Tuning a nanobody against a toxin-antitoxin translational repressor

The target is the cytotoxic translational repressor of a toxin-antitoxin stability system from Pseudomonadota.

Target sequence: MDRPVAGGIRITRVRTTKRFEKDYKKLPDVIKDQVDICLRLLLDDPMPGRLRFEKLNGYRNPNIYSIHVTRNHSHKLTLEIEDNVATLRRVGTHKTIDRSP

Starting nanobody, numbered sequentially along the chain: EVQLQASGGGFVQPGGSLRLSCAASGATFSIRLMGWFRQAPGKEREFVSAISLTSGNTHYYADSVKGRFTISRDNSKNTVYLQMNSLRAEDTATYYCAWQAFDPGGDLEIYWGQGTQVTVSS

A model of the two together, with the target as the first chain:
Amino acid sequence: MDRPVAGGIRITRVRTTKRFEKDYKKLPDVIKDQVDICLRLLLDDPMPGRLRFEKLNGYRNPNIYSIHVTRNHSHKLTLEIEDNVATLRRVGTHKTIDRSP
Amino acid sequence: EVQLQASGGGFVQPGGSLRLSCAASGATFSIRLMGWFRQAPGKEREFVSAISLTSGNTHYYADSVKGRFTISRDNSKNTVYLQMNSLRAEDTATYYCAWQAFDPGGDLEIYWGQGTQVTVSS
Repeated sequence: MDRPVAGGIRITRVRTTKRFEKDYKKLPDVIKDQVDICLRLLLDDPMPGRLRFEKLNGYRNPNIYSIHVTRNHSHKLTLEIEDNVATLRRVGTHKTIDRSP
Repeated sequence: EVQLQASGGGFVQPGGSLRLSCAASGATFSIRLMGWFRQAPGKEREFVSAISLTSGNTHYYADSVKGRFTISRDNSKNTVYLQMNSLRAEDTATYYCAWQAFDPGGDLEIYWGQGTQVTVSS
């Protein structure tokens, strides 16, 4: 039985940006590894709970969403969603990303 | 153009083991992730396992294969392996290797190799 249309957010495509790639380039290799896995997990239906996908309060036009890259909460990644397409915004330490998503 | 050569399939009895391999060649941009998918007759292609290629130390597995399958890579080659142990009839499928990268336009794309048949039967 197919999931109802009014269910949770689905991501079917992922796009990067120059800003995201600049952030990614600065990451330690072990964090880059975890980002790459998390990008694959964004495409799962349903998205795994380990990502702690959430909408960030106070942002709209566009809405901004975040996931946790690491289990210890050290790194986060932000994205925008339109038409089931996730456009990657930032990745970095949770402090940096919370200040400037 | 990227070429993916998957091999190592075959017939095996339940409880047996197989090792699949997949080599990537011809890539013009950085591969970030390689992995395995499988498709059984009448079913959609499903994810099996993936390994990050940045350092090669991060893996993940579909729940249905955890503890039985191990993904690894050869650090001197763009080659990944899938060691499949404790095989069951429900593991019967065509296994595809794949790799993931952002294309020049910024889209995350999955590139597929040809499949290799794994048949688990008494």

All structures and binding outcomes here are computed predictions, not laboratory measurements.

With L33H and S52Y in place, the binder is predicted to badly underperform the starting design, which remains the incumbent. In CDR1, histidine trades leucine's packing against target D36, I37 and R40 for a hydrogen bond to R40. In CDR2, tyrosine loses serine's hydrogen bond to target D33 and spreads along that helix, where its bulk may be hard to accommodate.

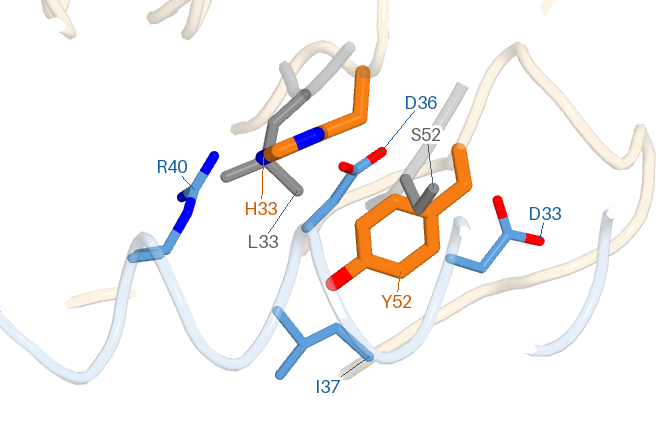
S52Y and L33H near target D33, D36, I37 and R40, with old side chains gray, new ones orange and target residues blue. Here and below, any dashes link polar atoms that lie close in one sampled model; the text counts only contacts that most of the models share.

The computed binding call for G105S and G106Q is a loss. In CDR3, position 106 keeps its backbone hydrogen bond with target T16, but 105 loses its bond to target R15. Glycine allows backbone shapes that other residues resist, which this loop may need.

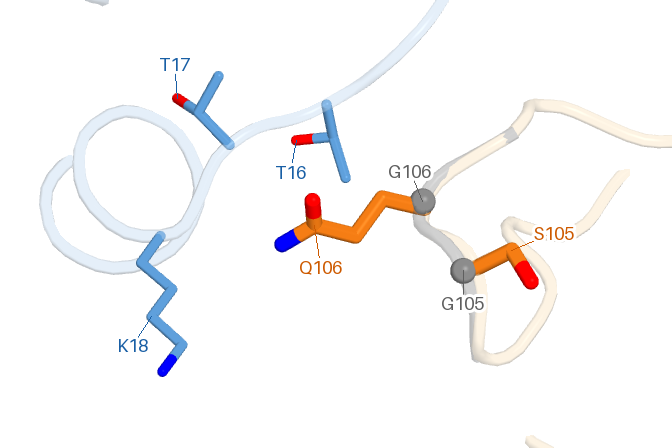
G106Q and G105S beside target T16, T17 and K18.

If the binder takes on L33I and S52D, its engagement will likely be severely impaired. The candidate has no reliable modelled placement, so its contacts are unknown. Aspartate might be repelled by target D33, the serine's former partner.

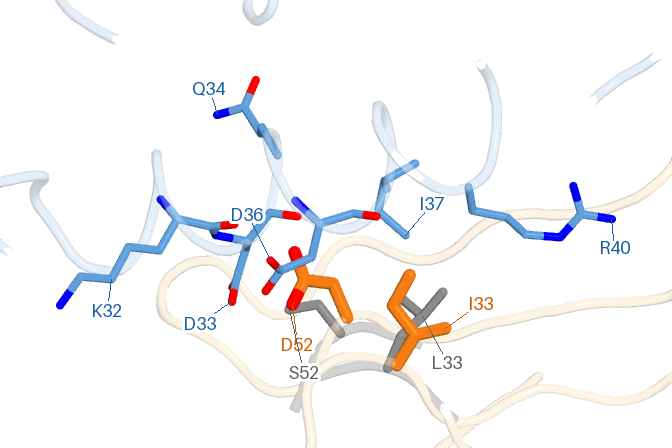
S52D and L33I laid onto the incumbent's pose, near target D33, D36, I37 and R40.

Together, S55G and F102L probably impair binding greatly, and again no trustworthy pose emerges. In the incumbent, S55 hydrogen-bonds to target D33, while F102 in CDR3 nestles among target V14, R15, T16, L39 and L88. Leucine may underfill that largely nonpolar site.

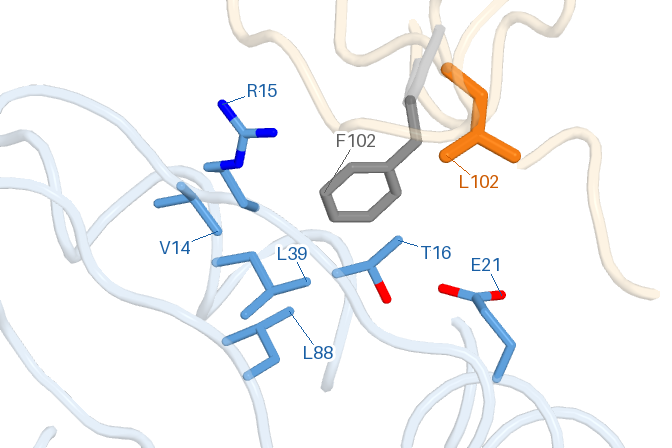
F102L among target V14, R15, T16, L39 and L88.

With R32L and F102Y, the binder is predicted to fall far below the incumbent, with no dependable placement. Leucine cannot reproduce the salt bridge from R32 in CDR1 to target E21, and tyrosine's hydroxyl may sit poorly in phenylalanine's site. Either could be responsible.

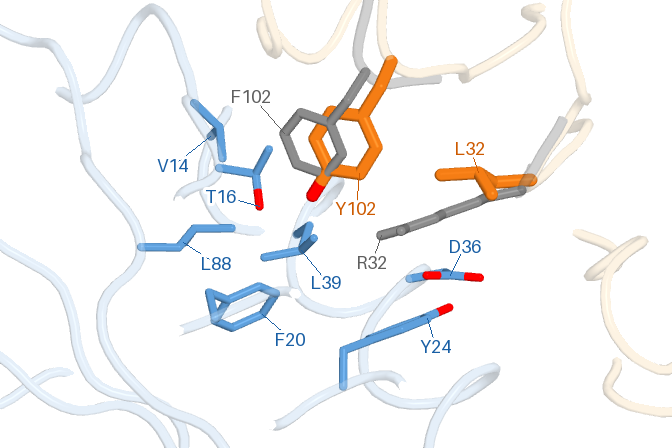
F102Y and R32L with target V14, Y24, D36, L39 and L88.

The predicted call for S55H and F102H is a large loss. The binder shifts: H102 leaves phenylalanine's site for target E21 and Y24, and H55 rests against target D29 and V30 instead of bonding to D33. The setbacks involving F102 suggest it is an anchor, though none tests it alone.

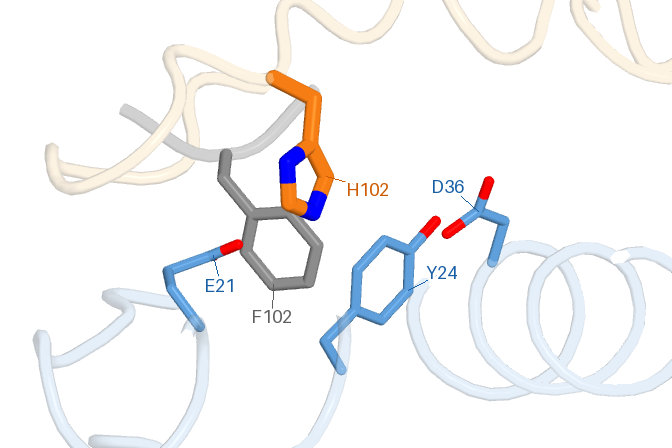
F102H near target E21, Y24 and D36, with the old binder laid onto the new pose.

If the binder adopts R32N and L33Y, engagement will likely be weakened. Short, neutral asparagine gives up the salt bridge to target E21 and the packing on Y24, only grazing D36. Tyrosine still meets target I37 and R40 but loses D36. Arginine's reach and charge seem useful here.

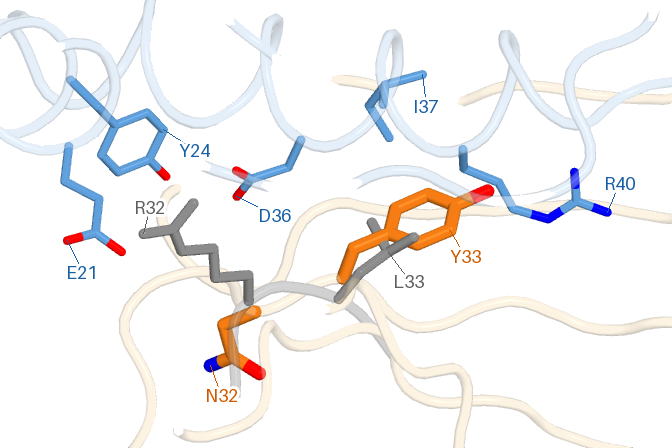
L33Y and R32N with target E21, Y24, D36, I37 and R40.

Combining S52K and G106N probably harms binding substantially. Lysine gains salt bridges to target D33 and D36, and N106 keeps the backbone bond with target T16. Yet binder L33, F47 and T54 each lose some packing. Complementary charge may not compensate for crowding at position 52.

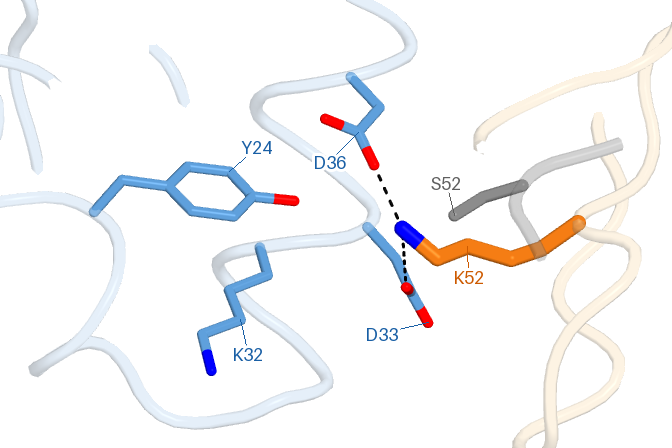
S52K beside target Y24, K32, D33 and D36.

Carrying S52P and L108I, the binder is expected to trail the incumbent by a wide margin. Proline cannot donate serine's hydrogen bond to target D33 and may distort CDR2. In CDR3, I108 preserves the backbone pairing with target V14, although binder F102 loses its contact there.

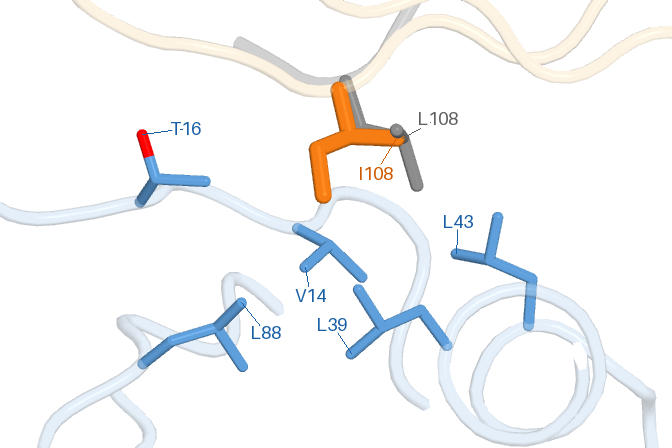
L108I with target V14, T16, L39, L43 and L88.

The computed call for T54R and T58V is a gain, and this candidate becomes the incumbent. In CDR2, R54 retains threonine's packing on target D29 and K32, adding salt bridges to D33 and D36 and a hydrogen bond to Y24. V58 gives up a hydrogen bond to target D33 but extends its packing to Q34. A long, positive side chain plausibly suits this acidic patch, though the pair shares the credit.

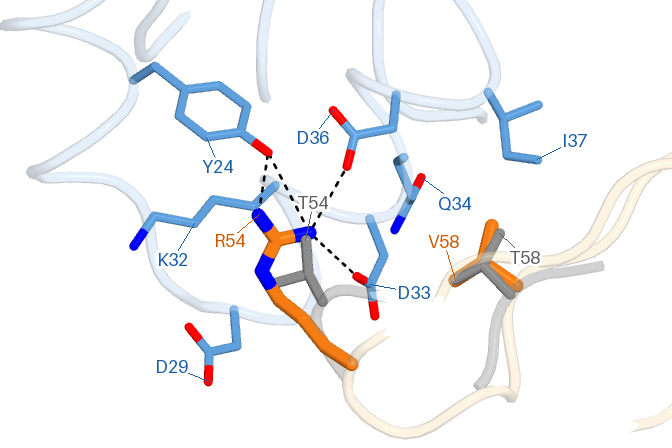
T54R and T58V with target Y24, D29, K32, D33, Q34 and D36.

If the binder takes on L53R and D107E, engagement will likely be enhanced, so both are carried forward. Position 53 in CDR2 has no consistent target contact before or after, and E107 in CDR3 keeps aspartate's salt bridges to target R13 and R15. Framework F47 gains target L41, while binder R54 loses its bridge to D36. These contacts do not clearly explain the gain.

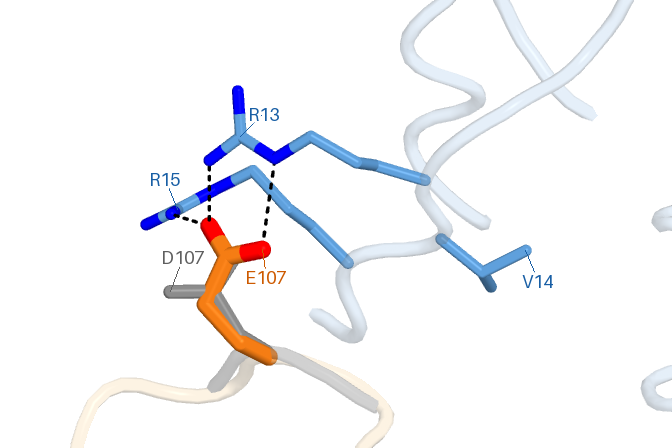
D107E beside target R13, V14 and R15.

S55D with I110T probably impairs binding. Aspartate puts a negative charge close to target D33, where serine offered a hydrogen-bonding hydroxyl. In CDR3, the smaller threonine loses isoleucine's packing against target R40. Repulsion and lost packing could both contribute.

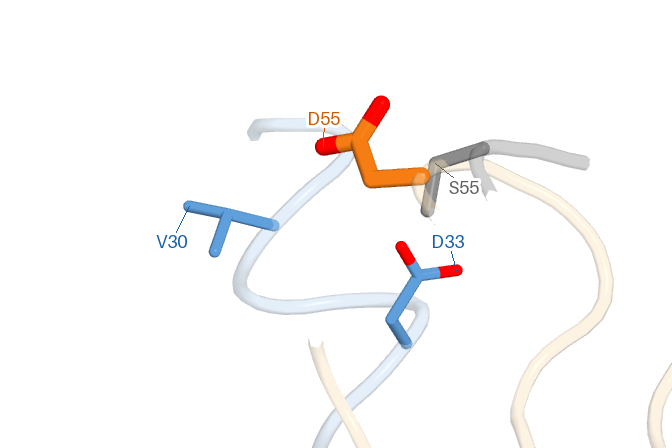
S55D near target V30 and D33.

With S55D and Q100E in place, the binder is predicted to fare much worse than the incumbent. D55 now makes no lasting target contact. In CDR3, E100 exchanges glutamine's hydrogen bond to the backbone of target D36 for a salt bridge with R40, which binder I110 stops touching. The recurring S55D is a suspect, but the pairing hides each mutation's own effect.

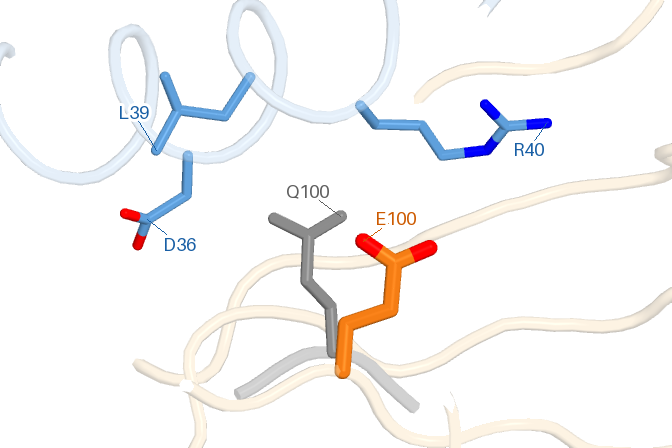
Q100E beside target D36, L39 and R40.

The modelled call for Q100H and L108W is essentially no change, so the incumbent stays. Histidine leans on target R40 instead of bonding to D36. Tryptophan reproduces leucine's backbone bond with target V14 and its packing on V14 and L39, suggesting room for a larger nonpolar group.

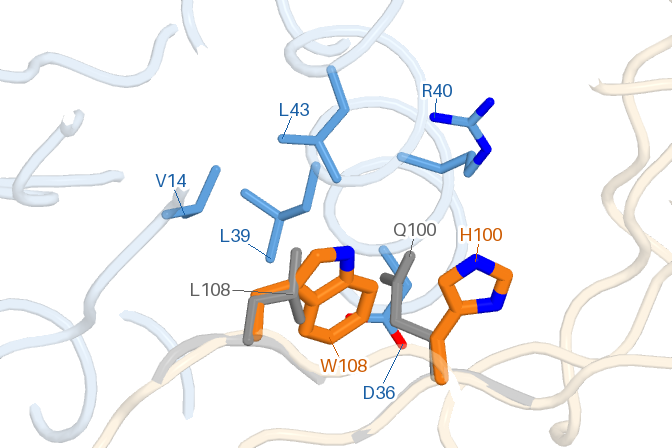
L108W and Q100H with target V14, D36, L39, R40 and L43.

If the binder acquires S52I and E107D, engagement will likely drop sharply. Restoring aspartate keeps the salt bridges to target R13 and R15. Isoleucine presses on target D33 and I37 without serine's hydrogen bond, while binder L33 and Q100 lose contact with D36. Again, position 52 appears short of space.

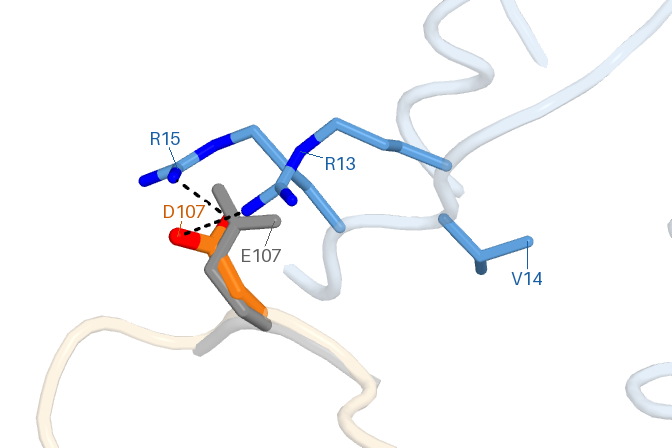
E107D beside target R13, V14 and R15.

R54S plus S55N probably weakens binding severely. S54 hydrogen-bonds to target D33 but surrenders arginine's salt bridge there, along with its contacts to Y24, D29 and K32. N55 also lets go of target D33, so CDR2 appears to lose much of its grip.

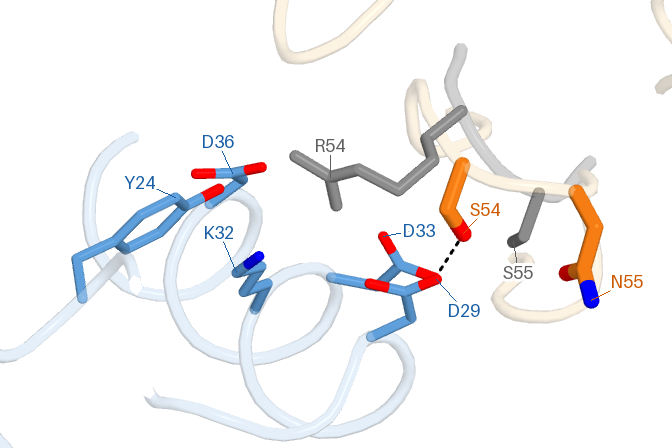
R54S and S55N with target Y24, D29, K32, D33 and D36.

With S52G and Q100E in place, the binder is predicted to outperform the incumbent, and replaces it. E100 again swaps the bond to target D36 for a salt bridge with R40. Glycine only brushes target D33, yet the backbone of binder R53 now bonds to that residue, and binder L33 packs against target R40. Removing a side chain may let CDR2 resettle, which suggests that smallness matters more at 52 than serine's hydrogen bond.

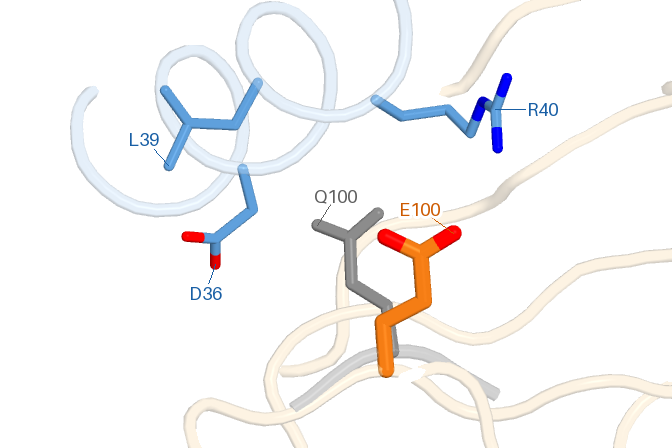
Q100E with target D36, L39 and R40.

The predicted call for G56L and I110W is a loss. Position 56 in CDR2 stays without a stable target contact, and tryptophan, like isoleucine, only skims target R40. The cost may be indirect, since R40 loses its salt bridge with binder E100 and its packing against binder L33 and F37.

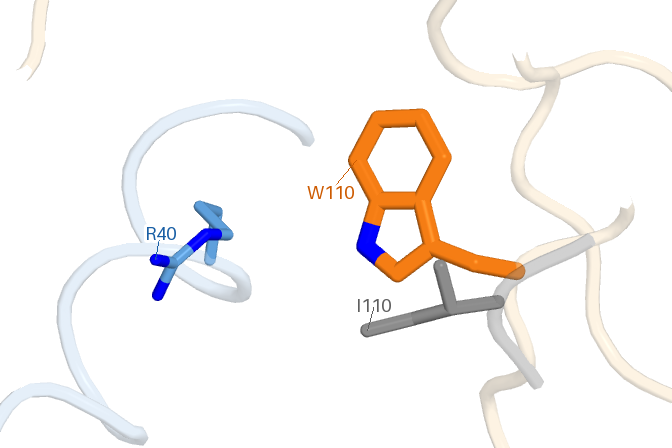
I110W near target R40.

If the binder takes on R32Y and E100Y, engagement will likely be greatly impaired. Y32 still touches target D36 but loses E21 and Y24, while Y100 hydrogen-bonds to and lies against target R40. Neutral rings seem to be poor substitutes for the salt bridges at these positions.

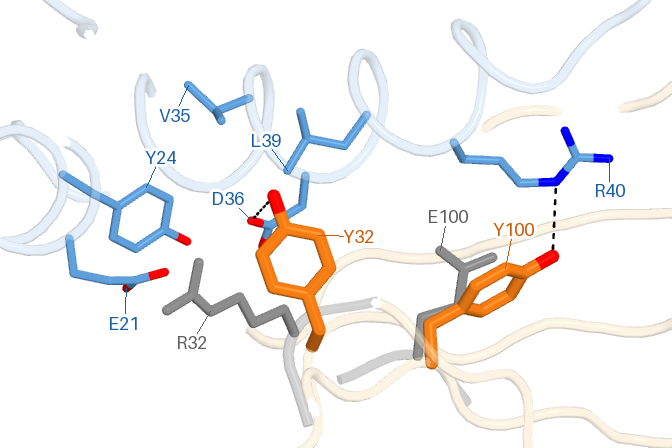
R32Y and E100Y with target E21, Y24, D36, L39 and R40.

The best design overall carries S52G, L53R, T54R, T58V, Q100E and D107E. It is predicted to bind far better than the starting nanobody, with a confidently modelled interface.

Final sequence: EVQLQASGGGFVQPGGSLRLSCAASGATFSIRLMGWFRQAPGKEREFVSAIGRRSGNVHYYADSVKGRFTISRDNSKNTVYLQMNSLRAEDTATYYCAWEAFDPGGELEIYWGQGTQVTVSS

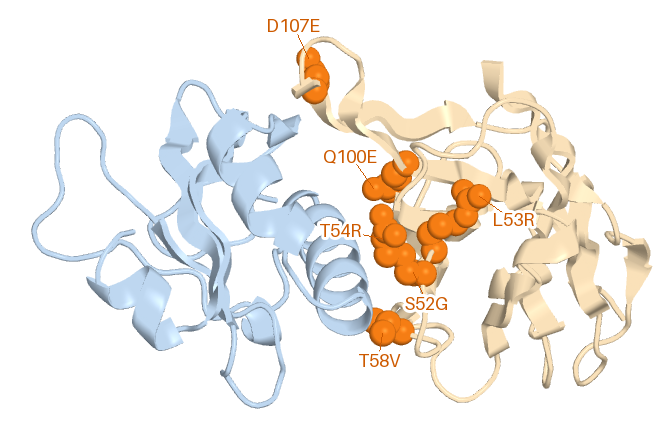
The whole final complex, with the target pale blue, the binder pale orange and side chains that differ from the start as orange spheres.

The predictions favor a binder that answers the target's charges locally: R32 opposite target E21, E100 opposite R40, and an acidic residue at 107, glutamate in the best design, opposite R13 and R15. Around target D33, they favor a tiny residue at 52, arginines at 53 and 54, serine at 55 and valine at 58. In the final model this loop holds on through backbone hydrogen bonds and packing, and R54 lies near the like-charged target K32, so its value may not be simply electrostatic.

They also favor nonpolar packing from binder L33 and framework F37, F47 and Y60 along the helix bearing target I37, R40 and L41. Binder F102 and L108 cover the region around target V14, while G105, G106 and L108 form backbone bonds with target R15, T16 and V14 respectively.

The predictions disfavor anything larger than serine at 52, negative charge at 55, and replacing R32, F102 or the glycines at 105 and 106. Because the mutations come in pairs, these preferences for individual positions remain inferences.